Shaping a minibinder for an ArnR1-like winged helix-turn-helix protein

The surface this binder covers is mostly helical, with a hydrophobic patch, charged residues around it and a valine-rich tail. It belongs to the target, an ArnR1-like winged helix-turn-helix domain-containing protein from Methanomicrobia.

Target sequence: MNTEGMPLWKGTLDIPPKIGDDTKKMKRGVSTRSRWEIIQDILDVIVTTENRAKKTRIMKMAYLDWKNFQRHFGFLIDSGFIVEIDDPSEGTVYGLTRRGKELRSKLKDLELVVSV

Starting binder, 63 residues: DEESEETRKERRKLFLKAIKDLISIAGIVDKEMFEFLKKKIEENFPPEERKILYKKLEEFFKA

Predicted structure:
């Protein structure tokens, strides 16, 4: 049962493969991004993949482990910033909604206003 | 760096508008959003402008 009240992203989805990667566990500074920096990264990945991104690609390119990814991705879906798209040819992909594009735009505006 | 006072005021206005719009779209006014925005002020504005900006930020989060 995957109603709106249940934020589910469990597709294939179990635990994403760790990218081989004990080599990264010593990088504690990488895991200190704030929630809103992580959100900005997730939104950017989706836009740069033509607004049709596979879930595992988003997690990989935003440098998230599955626990943090599930938390933030679930928030973005539940809040209406990201939508799941079932494409007959591409399978399940994700895109920003209008509200998601506005969220990203406002995050970008903060950067652009101070870019002198 | 040789911007007029009016130009600097306009930039502060635009920045505060962007914050207000962000808060409205995000729908969340929490500690993490506050700290994120406070950090943006610290990274991007000279010290003499920060007090005014912090005051206005606090007003957004207390309303």
């Amino acid at each position: 049962m995957n109603t709106e009240g249940m934020p589910l992203w469990k597709g294939t989805l179990d635990i994403p493969p760790k990218i081989g990667d004990d080599t990264k566990k010593m990088k504690r500074g990488v895991s200190t991004r704030s929630r809103w920096e992580i959100i900005q990264d997730i939104l950017d990945v989706i836009v740069t993949t033509e607004n049709r991104a596979k879930k595992t690609r988003i997690m990989k390119m935003a440098y998230l482990d599955w626990k943090n990814f599930q938390r933030h991705f679930g928030f973005l879906i539940d809040s209406g910033f990201i939508v799941e798209i079932d494409d007959p040819s591409e399978g399940t992909v994700y895109g920003l909604t209008r509200r998601g594009k506005e969220l990203r735009s406002k995050l970008k505006d903060l950067e652009l206003v101070v870019s002198v | 760096d040789e911007e007029s006072e009016e130009t600097r005021k306009e930039r502060r206005k635009l920045f505060l508008k962007a914050i207000k719009d962000l808060i409205s779209i995000a729908g969340i006014v929490d500690k993490e959003m506050f700290e994120f925005l406070k950090k943006k002020i610290e990274e991007n504005f000279p010290p003499e402008e920060r007090k005014i900006l912090y005051k206005k930020l606090e007003e957004f989060f207390k309303a």

Every structure and effect on binding here comes from a computer model's assessment of the interface, not from measurement. Each design modifies the working design, the best so far, and is compared with it. Swaps carry forward only when the design ranks better.

1. What happens with asparagine in place of Glu3, which has no stable target contact, and histidine in place of Leu14, which meets target Val113 from the first helix? Prediction: The swaps are tolerated, without gain. Neither new residue holds a contact, and the binder's Phe15 and Phe45 leave target Val114, suggesting that these tail contacts are dispensable here.

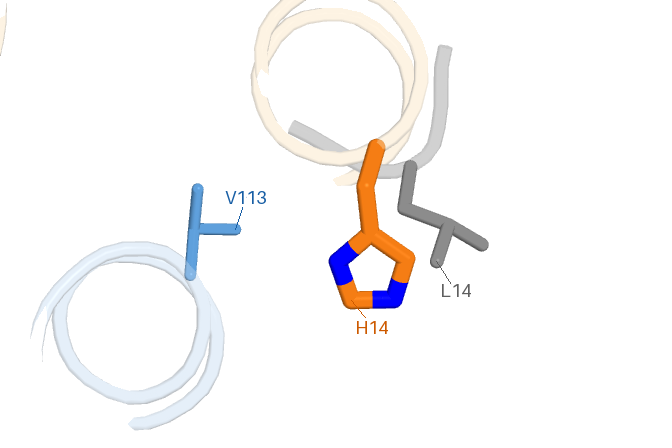
Histidine (orange) in place of Leu14 (gray), with target Val113 (blue). In every panel, a dashed line is a polar contact in that particular model; a bond that most other predictions lack is treated as absent in the text.

2. How does the binder fare with glutamate in place of Arg11 and histidine in place of Leu22? Both are on the first helix, Arg11 against target Val116 and Leu22 against target Lys106 and Leu107. Prediction: It ranks far worse, and the model cannot place it reliably. Polar histidine may suit the hydrophobic patch poorly, though the charge reversal could also matter.

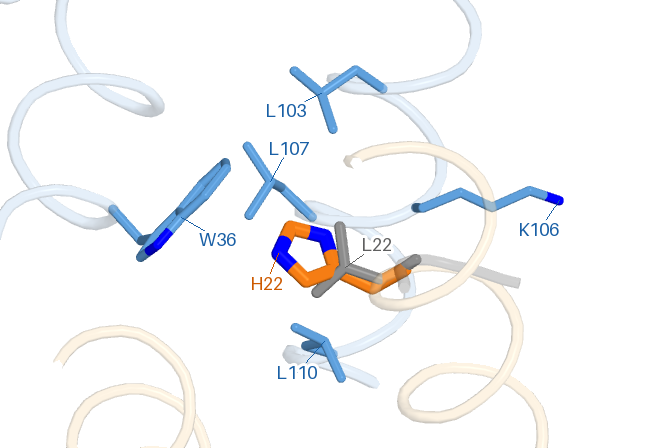
Histidine in place of Leu22, with target Trp36, Leu103, Lys106, Leu107 and Leu110.

3. What about methionine in place of Phe15, whose ring lies against target Leu110, Val113 and Val114? Prediction: The ranking holds about level. Methionine keeps only target Val113, but the binder's Leu37 now reaches target Leu110, perhaps compensating.

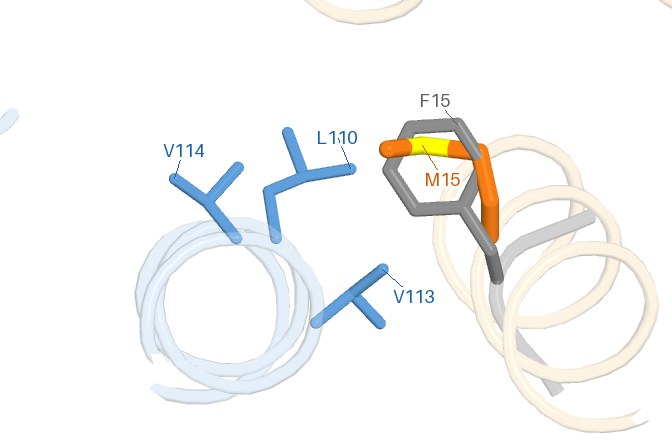
Methionine in place of Phe15, with target Leu110, Val113 and Val114.

4. What follows from phenylalanine in place of Leu14, beside target Val113, and arginine in place of Glu32, which meets target Arg35 from the second helix? Prediction: The pair is tolerated. Phe14 touches target Asp109, while Arg32 brings a like charge near target Arg35. Contacts elsewhere are both gained and lost, so the effects may cancel.

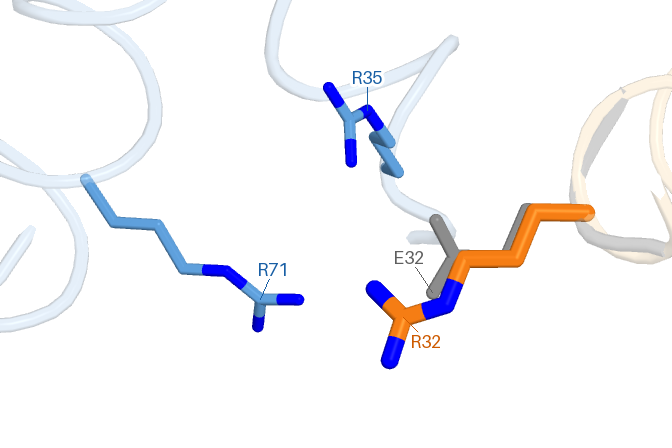
Arginine in place of Glu32, with target Arg35 and Arg71 and the old binder overlaid on the new pose.

5. What does valine in place of Ile25 do? The isoleucine, late in the first helix, rests on target Glu102, Leu103 and Lys106. Prediction: This design is superior by the score and becomes the working design. Valine keeps the same partners, and the binder's Asp21 loses its salt bridge to target Lys106. The smaller side chain may fit more easily, but the contacts do not explain the gain.

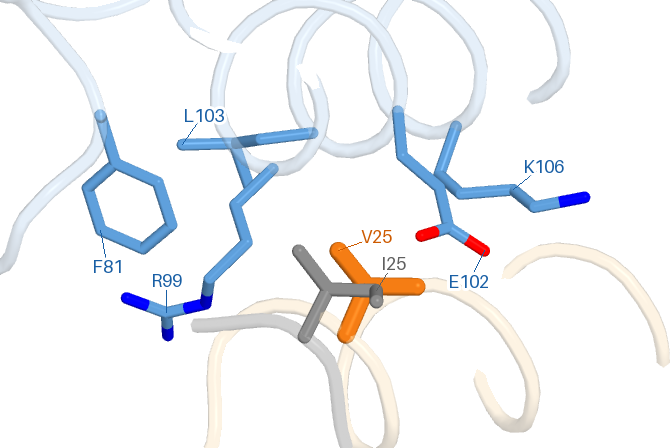
Valine in place of Ile25, with target Glu102, Leu103 and Lys106.

6. How does the second helix take glutamine in place of Glu32 and leucine in place of Phe36? Glu32 currently forms a salt bridge with target Arg35, and Phe36 covers target Trp36, Glu37, Leu107 and Leu110. Prediction: Modelled affinity falls. Glutamine touches target Arg35 without pairing charges, and leucine only grazes target Ser34 and Trp36. Losing either the salt bridge or the broad ring could be responsible.

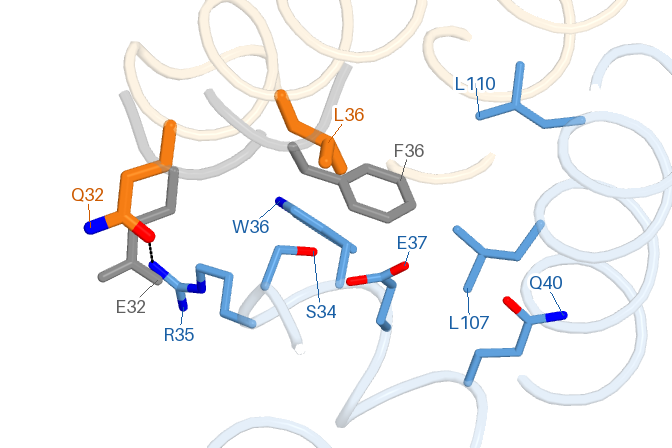
Leucine in place of Phe36 and glutamine in place of Glu32, with target Arg35, Trp36, Glu37 and Leu107.

7. What comes of tyrosine in place of Asp21, a first-helix neighbor of target Lys106? Prediction: The design ranks worse. Tyrosine touches the same lysine, so the contacts offer no clear cause. A negative charge may be useful there even without a salt bridge.

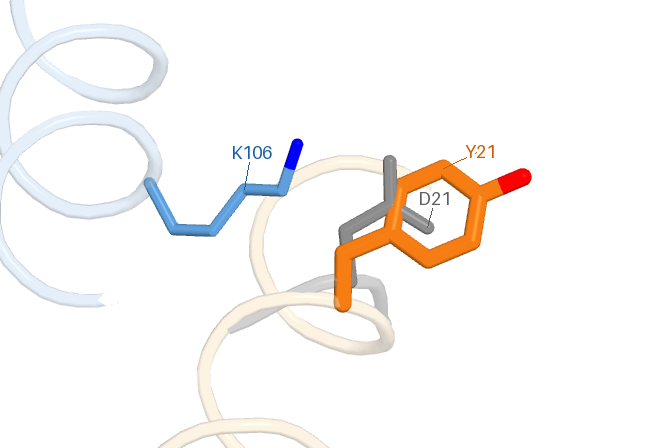
Tyrosine in place of Asp21, with target Lys106.

8. What happens with arginine in place of Leu22 and phenylalanine in place of Leu37? Leu22 contacts target Lys106 and Leu107, while Leu37 just brushes target Leu110 from the second helix. Prediction: The pair is severely damaging, leaving no dependable binding arrangement. A buried charge, crowding by the ring, or both could explain it.

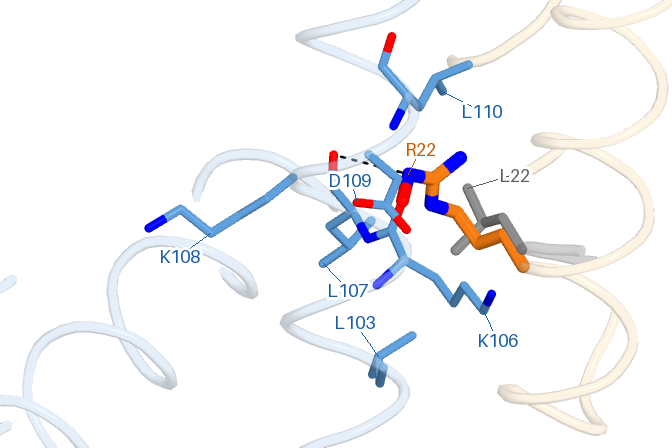
Arginine in place of Leu22, with target Leu103, Lys106, Leu107 and Leu110.

9. And arginine in place of Leu22 alone, at that same contact with target Lys106 and Leu107? Prediction: This also ranks far worse, with the binder's placement uncertain. Arginine is enough to do the harm, probably because it puts a positive charge among leucines and beside a lysine.

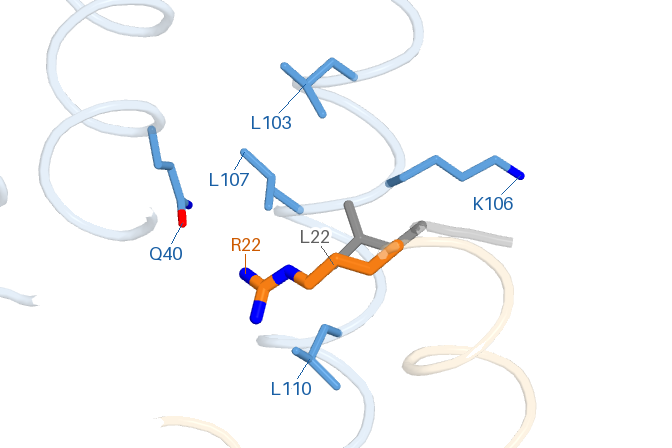
Arginine in place of Leu22, with target Gln40, Leu103, Lys106, Leu107 and Leu110.

10. What about phenylalanine in place of Leu22, against target Lys106 and Leu107, together with leucine in place of Asn44, which meets target Val114 from the second helix? Prediction: Computed affinity rises, and both swaps join the working design. Phe22 spans target Trp36, Leu103, Leu107 and Leu110, while Leu44 stays on target Val114. The ring plausibly fills the patch better, and leucine suits a valine partner, but neither swap can be credited alone.

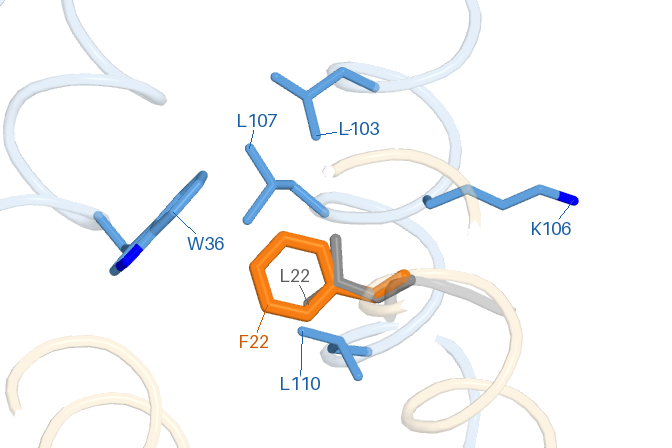
Phenylalanine in place of Leu22, with target Trp36, Leu103, Leu107 and Leu110.

11. Does the ranking move with leucine in place of Ile28 and arginine in place of Lys39? Ile28, in a loop, touches target Trp36 and Phe75, and Lys39 forms a salt bridge with target Glu37. Prediction: It stays about the same. Both new residues keep those partners, as might be expected of such similar side chains.

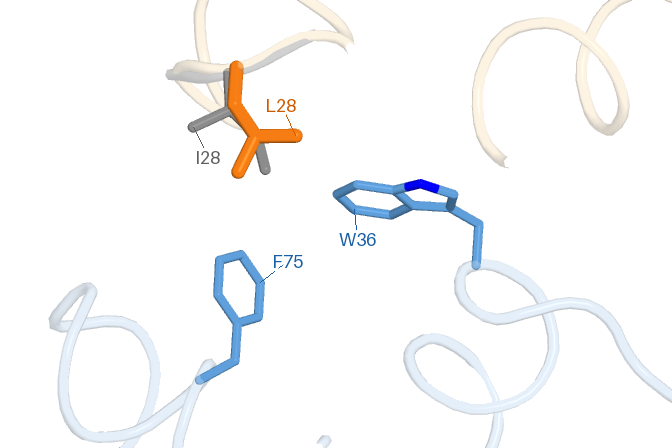
Leucine in place of Ile28, with target Trp36 and Phe75.

12. What does leucine in place of Tyr54 do, at a third-helix position with no lasting target contact? Prediction: The swap is neutral, probably because leucine also stays out of the interface.

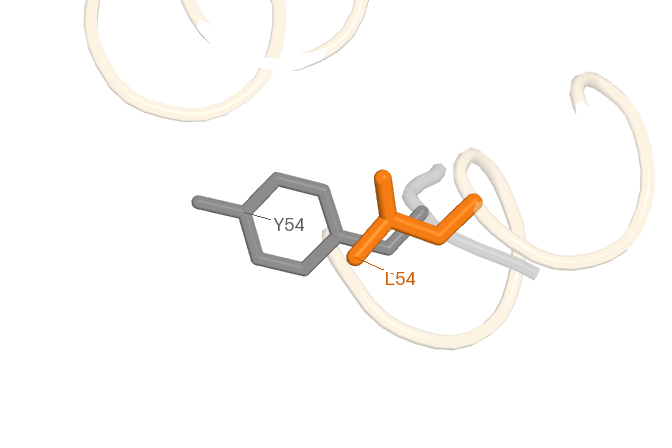
Leucine in place of Tyr54, with no target residue near enough to draw.

13. How does the binder fare with serine in place of Ala18, which faces target Asp109 and Leu110 from the first helix, and leucine in place of Glu32, beside target Arg35? Prediction: It is inferior by the score. Both positions retain their partners, so chemistry is the likelier cause: a hydroxyl against a leucine, the loss of an acid beside an arginine, or both.

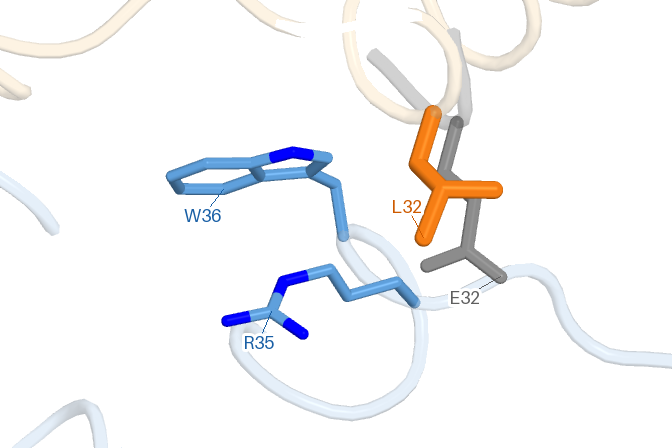
Leucine in place of Glu32, with target Arg35 and Trp36.

14. What follows from aspartate in place of Glu32, next to target Arg35, and methionine in place of Leu37, now resting on target Leu110? Prediction: The pair is tolerated, with no advantage. Both contacts persist, and keeping one residue acidic and the other hydrophobic appears sufficient.

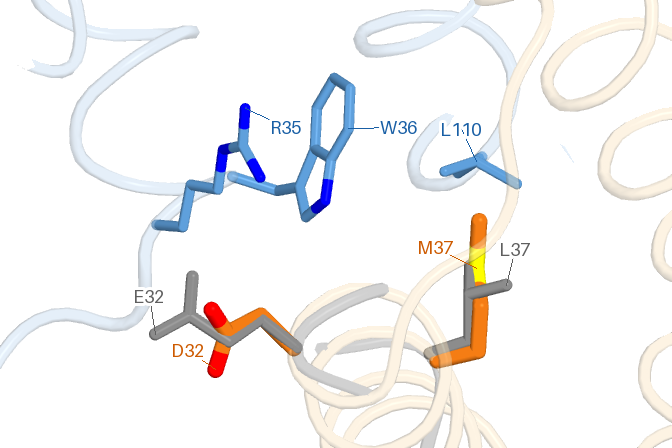
Aspartate in place of Glu32 and methionine in place of Leu37, with target Arg35, Trp36 and Leu110.

15. What comes of isoleucine in place of Leu14, which only skims target Val113, and tyrosine in place of Phe15, which contacts target Leu110 and Val113? Prediction: The pair is advantageous and enters the working design. Ile14 reaches target Val114, while Tyr15 rests on target Leu110 and hydrogen-bonds to its backbone. The added hydroxyl may anchor the ring, though either swap could supply the gain.

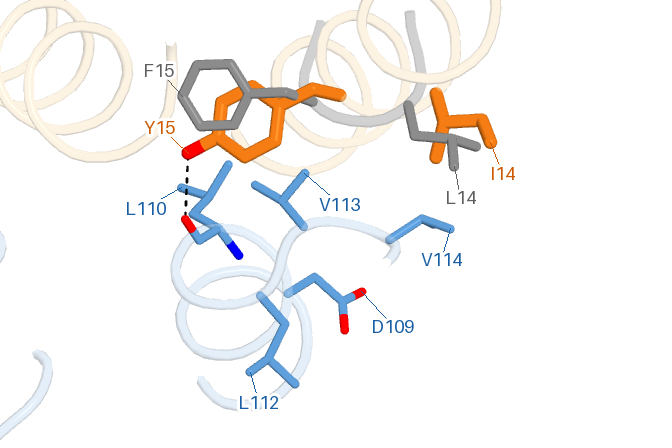
Tyrosine in place of Phe15 and isoleucine in place of Leu14, with target Leu110, Val113 and Val114.

16. What about glutamate in place of Asp21, which touches target Lys106? Prediction: The design ranks about level. The longer acid forms a salt bridge with that lysine but also approaches target Asp109, so repulsion may offset the attraction.

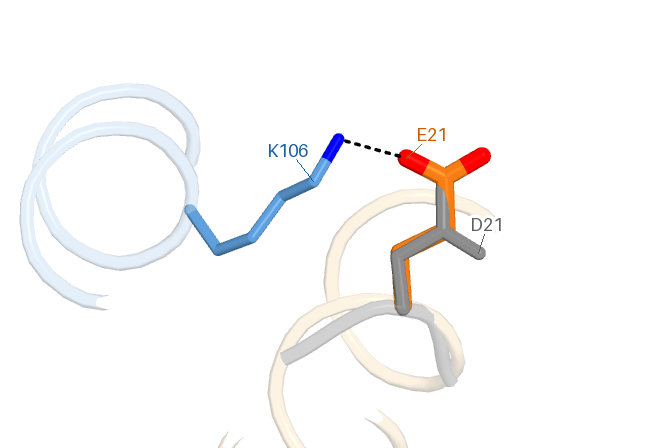
Glutamate in place of Asp21, with target Lys106.

17. What happens with asparagine in place of Asp30 and leucine in place of Phe45? Both lie in loops, Asp30 in a salt bridge with target Arg35 and Phe45 against target Val113. Prediction: Expected affinity falls sharply. Neither replacement keeps a stable contact, and the binder's Ile14 and Leu44 lose target Val114 and Val113, respectively. The missing salt bridge, the looser hold on the tail, or both may be responsible.

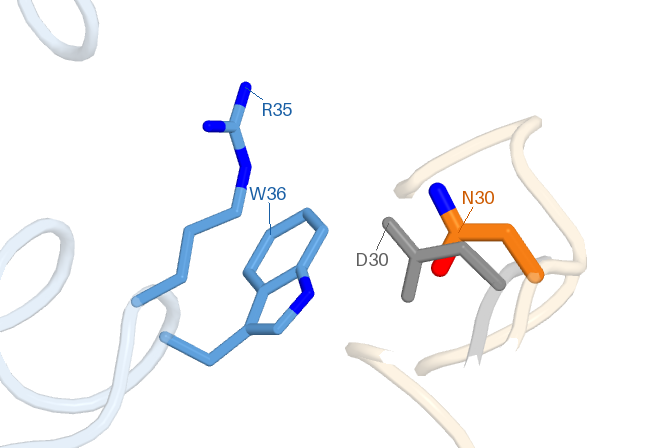
Asparagine in place of Asp30, with target Arg35 and Trp36.

The best overall is design 15, which carries Ile14, Tyr15, Phe22, Val25 and Leu44. It ranks far better than the start, and its interface is predicted with confidence.

Final sequence: DEESEETRKERRKIYLKAIKDFISVAGIVDKEMFEFLKKKIEELFPPEERKILYKKLEEFFKA

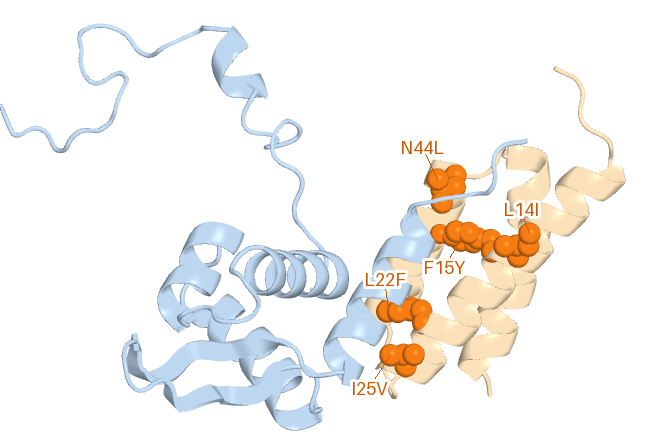
The final complex, with the target pale blue, the binder pale orange and side chains that differ from the start as orange spheres.

The predictions favor a hydrophobic center over target Trp36, Leu103, Leu107 and Leu110. In the best binder, Phe22 and Phe36 supply broad rings, flanked by a compact Val25 and by Ala26 and Met33, neither of which is varied here. Binder position 28 accepts isoleucine or leucine, and position 37 leucine or methionine. Toward the target's tail, the favored arrangement has Tyr15 hydrogen-bonded to the backbone of target Leu110, with nonpolar Ile14, Leu44 and Phe45 covering target Val113 and Val114.

Around the rim, the predictions favor acids at binder positions 21 and 30, facing target Lys106 and Arg35, and accept lysine or arginine at 39, facing target Glu37. An acid at binder position 32 is less clearly needed, since a design with arginine there holds level. The clearest thing to avoid is arginine at binder position 22, and tyrosine at 21 also costs rank. Histidine at 22, glutamate at 11, serine at 18, glutamine or leucine at 32, asparagine at 30 and leucine at 36 or 45 call for caution, though each is seen only alongside a second swap.